Mutating a nanobody against MntR

The target is the transcriptional regulator MntR from Pseudomonadota: MTKNEEVLSSNLACFKKKTNNLQGFIQVRAAHRRELIDDYIELIADLIQERGEARQVDLALRLGVTQPTVAKMLKKLIASSLIKHKRYCGVSLTKQGRQLAYENHIRHKIVKTFLIDLGINKKIAQRDAEGIEHHVSNETLLAFIQFSKRFNK

The binder starts as this nanobody, numbered sequentially along its chain: EVQLVESGGGVVQPGGSLRLSCAASGFDIEFFALYWYRQAAGIERELIASIINEDDIKYVDSVKGRFTISRDNSENTMYLQMNSLRAEDTGLYYCAAQLAVFVTRYGPTPKYWGQGTLVTVSS

The two are predicted to dock like this:
Amino acid sequence: MTKNEEVLSSNLACFKKKTNNLQGFIQVRAAHRRELIDDYIELIADLIQERGEARQVDLALRLGVTQPTVAKMLKKLIASSLIKHKRYCGVSLTKQGRQLAYENHIRHKIVKTFLIDLGINKKIAQRDAEGIEHHVSNETLLAFIQFSKRFNK
Amino acid sequence: EVQLVESGGGVVQPGGSLRLSCAASGFDIEFFALYWYRQAAGIERELIASIINEDDIKYVDSVKGRFTISRDNSENTMYLQMNSLRAEDTGLYYCAAQLAVFVTRYGPTPKYWGQGTLVTVSS
Repeated sequence: MTKNEEVLSSNLACFKKKTNNLQGFIQVRAAHRRELIDDYIELIADLIQERGEARQVDLALRLGVTQPTVAKMLKKLIASSLIKHKRYCGVSLTKQGRQLAYENHIRHKIVKTFLIDLGINKKIAQRDAEGIEHHVSNETLLAFIQFSKRFNK
Repeated sequence: EVQLVESGGGVVQPGGSLRLSCAASGFDIEFFALYWYRQAAGIERELIASIINEDDIKYVDSVKGRFTISRDNSENTMYLQMNSLRAEDTGLYYCAAQLAVFVTRYGPTPKYWGQGTLVTVSS
């Protein structure tokens, strides 16, 4: 192998490694975006249950962000057909939005149950489940379910 | 090992009723979207009813008002109550399941299937 072929081979290995790291960042960033959407949907559902309405100002207060930041996200959620606009700066969940909220609840329960079965305290399991539930695949969720079934047998 | 087992099929006269059961083992049905499919001879298998939770139940128009899907998480069993049966309801009935977390994004794409139970509606 010539010197130039060695250098080219080394550069190709570097590109491949760099590409793998970029794919990892892309996957993590996608999971964070999904997590943010889920946080808004869950909070909207909670506010509707608590107060009968979900308003932009209440979302901003509960999330610790500005109202323009909330307005930008609500526009995206409306465009995705997950929420719809109501009078007086309020929003409600569409059928699709309510189904997403239900799916998030199920995902949370699967992970929390698994963590409890591992021996994690319920309060800690609740917190940790919220931190990891959007970062696991269907295969991993199925494995959690199957482990919990066998463990409690 | 994940299993879905249908039961309750049989021969019934037009206008009659049957109740199908789908017993699950190896997972808790609470975490799954559940479906009934029907296959008549020479036709593709068709989705006829789905239940994701008590607030998200759907039927194809041909069975709406006549069939009722339900679930009992404590018995780990789904049901299909079939009333006012017609000759065109004859076929193999399959239960199917999909993890509930991606139904909104991908629609019905069940991964687990029963072997089917035969329903024959004839005079």

Every structure and every effect on binding described here is a computed prediction, not a measurement.

What does arginine in place of Val103, in the binder's CDR3 loop, do? The mutant is predicted to bind more weakly than the starting design. Valine hydrogen-bonds through its backbone to the target's Glu103, whereas the mutant cannot be placed reliably. A long, charged side chain may be hard to fit here.

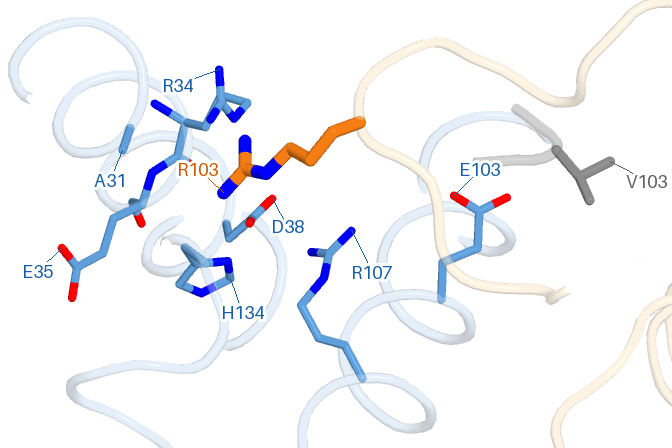
Arginine in place of Val103, overlaid on the earlier pose, with the old side chain gray, the new one orange and target residues, including Arg34, Glu103 and Arg107, blue. Only one of the repeated predictions is pictured each time, with dashes for its possible hydrogen bonds; only those that persist from model to model count as bonds in the text.

How about lysine in place of Ile52, in CDR2? Predicted affinity increases, and this mutant becomes the running best. Isoleucine touches only the target's Tyr102, through packing and a backbone hydrogen bond. Lysine keeps the packing and reaches further along the target helix, forming a hydrogen bond to Gln99 and a salt bridge with Glu103. The binder's Asn53 and Asp56 also gain contact with that glutamine. Lysine probably suits the site because it offers both a hydrocarbon stem for the ring and a positive tip for the acid.

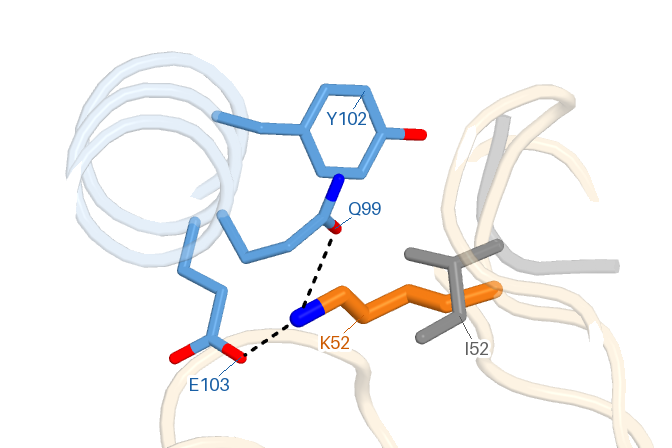
Lysine in place of Ile52, with the target's Gln99, Tyr102 and Glu103.

What follows from tyrosine in place of Leu99, in CDR3? Computed binding goes down sharply. Leucine nestles against the target's Asn138, Leu141 and Leu142, but with tyrosine no dependable pose emerges. This largely hydrophobic patch may lack room for a rigid ring.

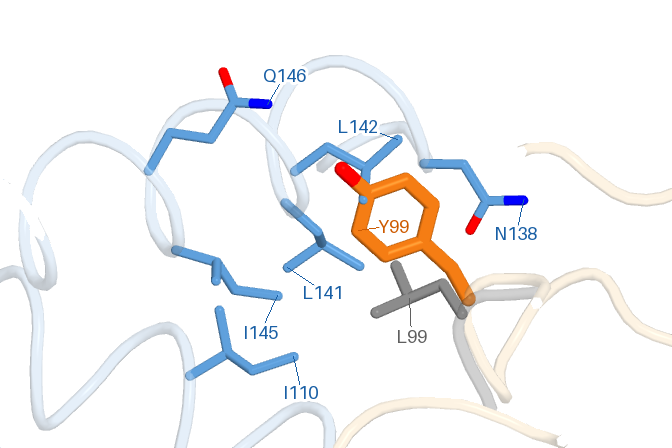
Tyrosine in place of Leu99, overlaid on the earlier pose beside the target's Asn138, Leu141 and Leu142.

How does lysine in place of Phe102, also in CDR3, fare? The predicted effect is negative. Phenylalanine rests against the target's Asn138, while lysine only grazes that residue and Glu103. The binder's Lys52 also loses its hold on the target's Gln99. One plausible cause is the added positive charge near the target's Arg107.

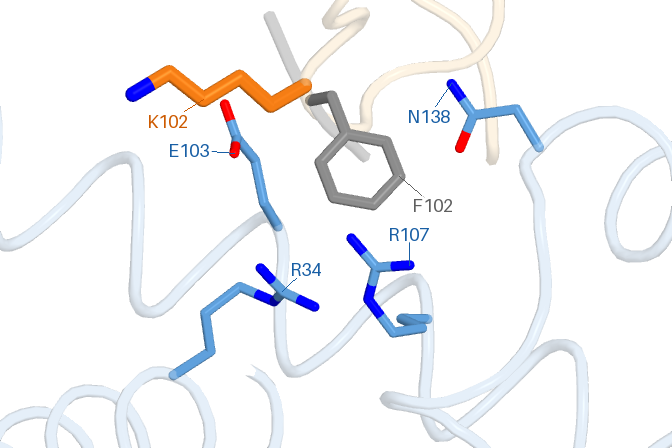
Lysine in place of Phe102, with the target's Glu103, Arg107 and Asn138.

What if CDR2 carries tryptophan in place of Lys52? The mutant is predicted to bind far more weakly than the running best. Its position on the target is uncertain, but tryptophan cannot reproduce lysine's salt bridge with the target's Glu103, and its bulk may be a further handicap.

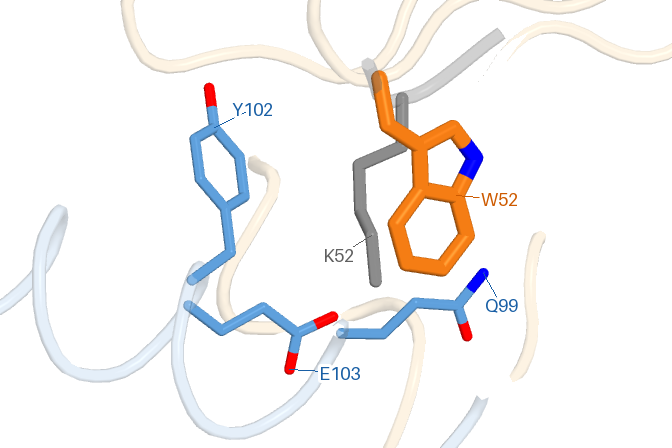
Tryptophan in place of Lys52, with the target's Gln99, Tyr102 and Glu103.

And tryptophan in place of Val101, in CDR3? Predicted affinity decreases. Valine lies against the target's Arg107 and Leu141. Tryptophan keeps both, adds packing with the target's Glu103 and Asn138, and hydrogen-bonds to the latter. These contacts do not explain the loss, a reminder that touching more of the target need not help.

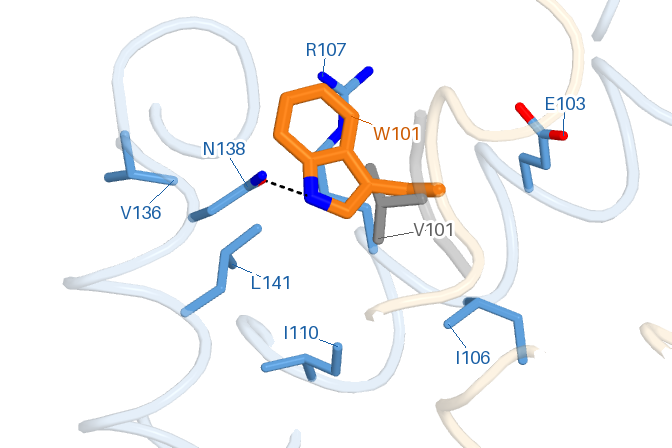
Tryptophan in place of Val101, with the target's Glu103, Arg107, Asn138 and Leu141.

What comes of methionine in place of the binder's Leu99? It is predicted to destabilize the complex greatly. Methionine still meets the target's Leu141 and Leu142 but trades Asn138 for Ile145. Around it, the binder's Phe32 and Lys111 lose the target's Leu142, and the binder's Val101 loses the target's Leu141. Leucine's compact, branched shape may organize the surrounding packing in a way that hydrophobicity alone cannot.

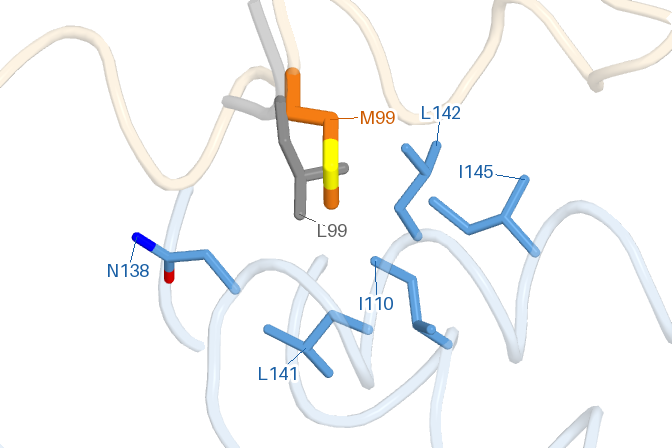
Methionine in place of Leu99, with the target's Leu141, Leu142 and Ile145.

What happens with two mutations together, tyrosine in place of Asp28 in CDR1 and tyrosine in place of Arg105 in CDR3? Computed binding goes down steeply. In the running best, the aspartate forms a salt bridge with the target's Lys149, and the arginine forms one with the target's Asp38 while lying against the target's like-charged Arg34. The mutant has no trustworthy pose. Removing both charge pairs could be the cause, but the blame cannot be assigned to either mutation.

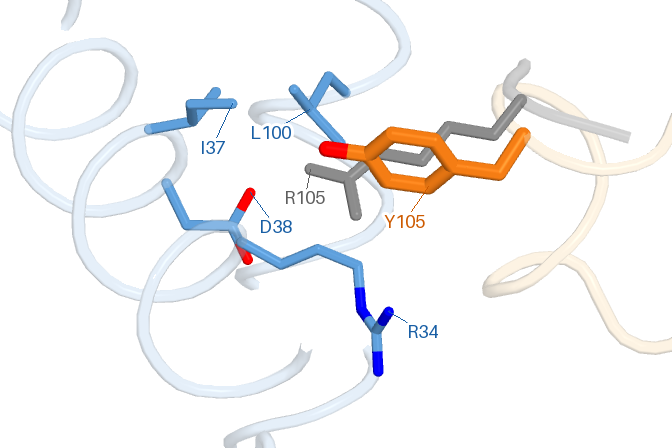
Tyrosine in place of Arg105, with the target's Arg34, Ile37, Asp38 and Leu100.

What is the effect of tyrosine in place of the binder's Phe102? Predicted affinity is about the same, and the running best keeps phenylalanine. The new ring still rests on the target's Asn138, and adds packing with its Arg107 and a hydrogen bond to its Val136 backbone. That bond may merely repay the cost of taking the hydroxyl out of water.

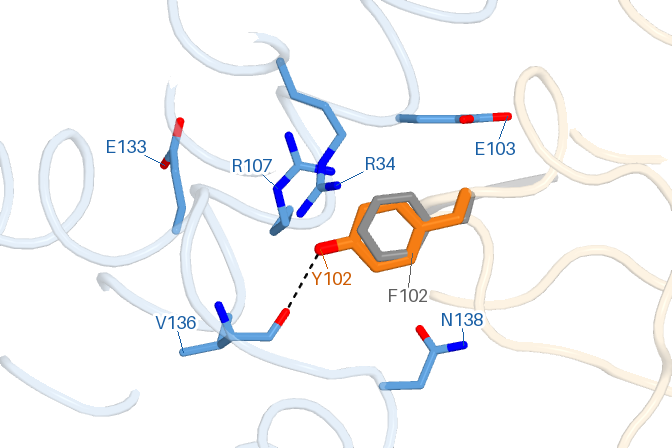
Tyrosine in place of Phe102, with the target's Arg107, Val136 and Asn138.

How does the binder respond to tryptophan in place of Leu99? The predicted effect is strongly negative. Where leucine sits against the target's Asn138, Leu141 and Leu142, tryptophan yields no reliable arrangement. Together with tyrosine and methionine, this suggests a site that is selective for leucine's size and shape.

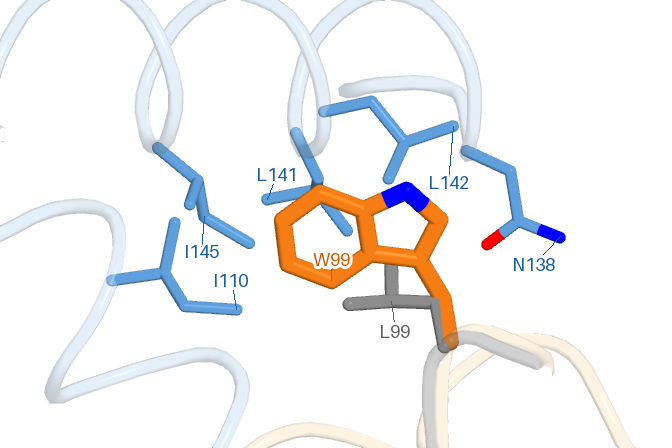
Tryptophan in place of Leu99, overlaid on the earlier pose beside the target's Asn138, Leu141 and Leu142.

What about asparagine in place of Asp56, in CDR2? The mutant is predicted to bind more weakly. Asparagine keeps aspartate's packing against the target's Gln99 and adds a hydrogen bond to it, while the binder's Thr104 loses touch with the target's Gln96. This mixed exchange gives no clear reason for the decline.

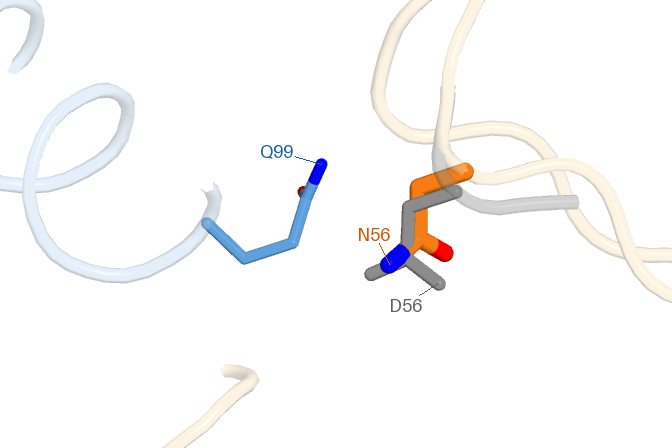
Asparagine in place of Asp56, with the target's Gln99.

Where does aspartate in place of the binder's Phe102 lead? Computed binding goes up, and Asp102 joins Lys52 in the running best. Ring packing against the target's Asn138 gives way to a salt bridge with its Arg107 and a backbone hydrogen bond to its Glu103. Charge offers a reading of the whole series at this position: beside an arginine, the negative side chain does best, the neutral rings come next and positive lysine does worst.

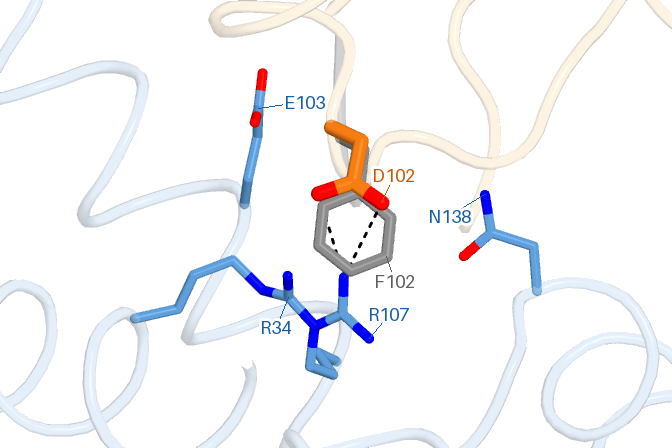
Aspartate in place of Phe102, with the target's Glu103, Arg107 and Asn138.

On this background, what does tyrosine in place of the binder's Val101 do? Predicted affinity decreases greatly. Valine here leans on the target's Arg107, and tyrosine extends the packing to its Leu141 and Asn138, with a hydrogen bond to the asparagine. However, the binder's Asp102 loses its salt bridge, and the binder's Val103 loses its backbone hydrogen bond to the target's Glu103. Since tryptophan also fares poorly here, a large ring may hinder the way CDR3 settles.

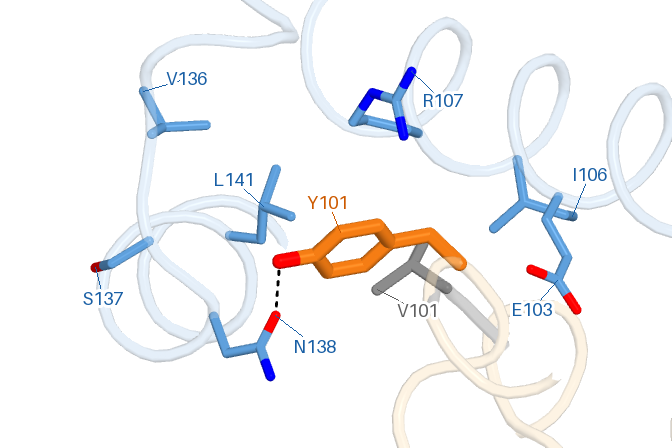
Tyrosine in place of Val101, with the target's Glu103, Arg107, Asn138 and Leu141.

Suppose the binder takes both arginine in place of Lys52 and asparagine in place of Val103: what then? The pair is predicted to destabilize the complex. Arginine retains contact with the target's Tyr102 and the salt bridge with Glu103, but gives up Gln99. Asparagine only brushes the target's Glu103, without valine's backbone hydrogen bond, and the salt bridge from the binder's Asp102 disappears. Either mutation, or both, could be responsible.

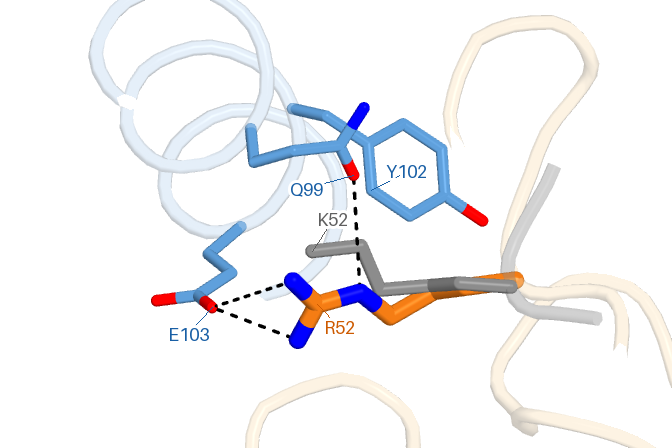
Arginine in place of Lys52, with the target's Gln99, Tyr102 and Glu103.

How does leucine in place of Phe32, in CDR1, turn out? Computed binding goes down. Phenylalanine covers the target's Leu142 and Ile145, whereas leucine makes no lasting contact. The binder's Phe27 picks up both residues and the target's Gln146, apparently without making up the difference. The reach of the original ring probably matters.

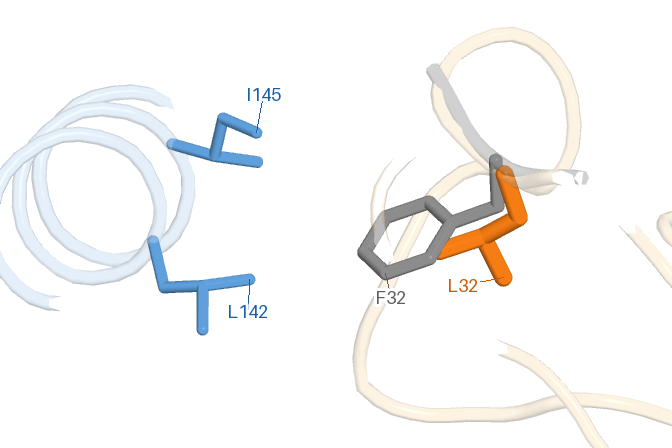
Leucine in place of Phe32, with the target's Leu142 and Ile145.

What results from threonine in place of Gly26 in CDR1, together with phenylalanine in place of Tyr112 in CDR3? The mutant is predicted to bind more tightly, and both mutations enter the running best. Threonine, like glycine, only skims the target's Gln146 and Lys149. Phenylalanine settles against the target's Leu142, which tyrosine scarcely reaches, and the binder's Glu30 gains packing with the target's Lys109. Meanwhile the binder's Leu99 loses the target's Leu142, and the binder's Asp102 loses its salt bridge. A more hydrophobic ring beside a leucine is a plausible benefit, but neither mutation is tested alone.

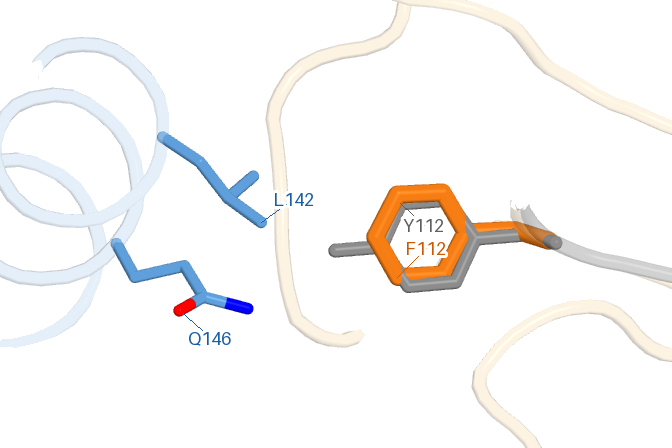
Phenylalanine in place of Tyr112, with the target's Leu142 and Gln146.

The best design overall carries Thr26, Lys52, Asp102 and Phe112, has a confidently modelled interface, and is predicted to bind far more tightly than the start: EVQLVESGGGVVQPGGSLRLSCAASTFDIEFFALYWYRQAAGIERELIASIKNEDDIKYVDSVKGRFTISRDNSENTMYLQMNSLRAEDTGLYYCAAQLAVDVTRYGPTPKFWGQGTLVTVSS

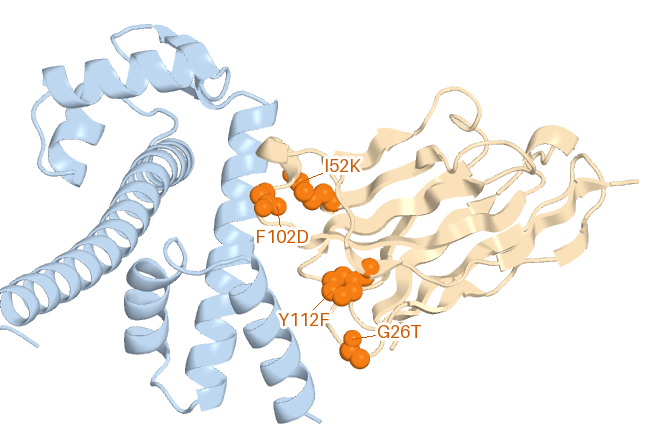
The whole final complex, with the target pale blue, the binder pale orange and the side chains that differ from the start shown as orange spheres.

What, then, does MntR want from a binder? The predictions favor well-fitted hydrophobic side chains against its helices. The binder's Phe31 covers the target's Ile106, Lys109, Ile110 and Ile145, while the binder's Phe32, Leu99, Val101 and Phe112 share the target patch formed by Leu141, Leu142 and Ile145. Among the residues tried, leucine is strongly preferred at binder position 99, a small valine at 101 and an aromatic ring at 32.

Beside this patch, the predictions favor complementary charge: lysine at binder position 52 for the target's Gln99 and Glu103, and aspartate at binder position 102 near the target's Arg107, although in the final model it hydrogen-bonds to the target's Asn138 instead. The binder's Asp28 and Glu30 pair with the target's Lys149 and Lys109, and the binder's Val103 and Thr104 hold the target's Glu103 through backbone hydrogen bonds.

On the binder, the predictions argue against large rings at 52, 99 and 101, methionine at 99, positive side chains at 102 and 103, and asparagine at 56. They also advise against judging a mutation by its own new contacts without checking what its neighbours lose.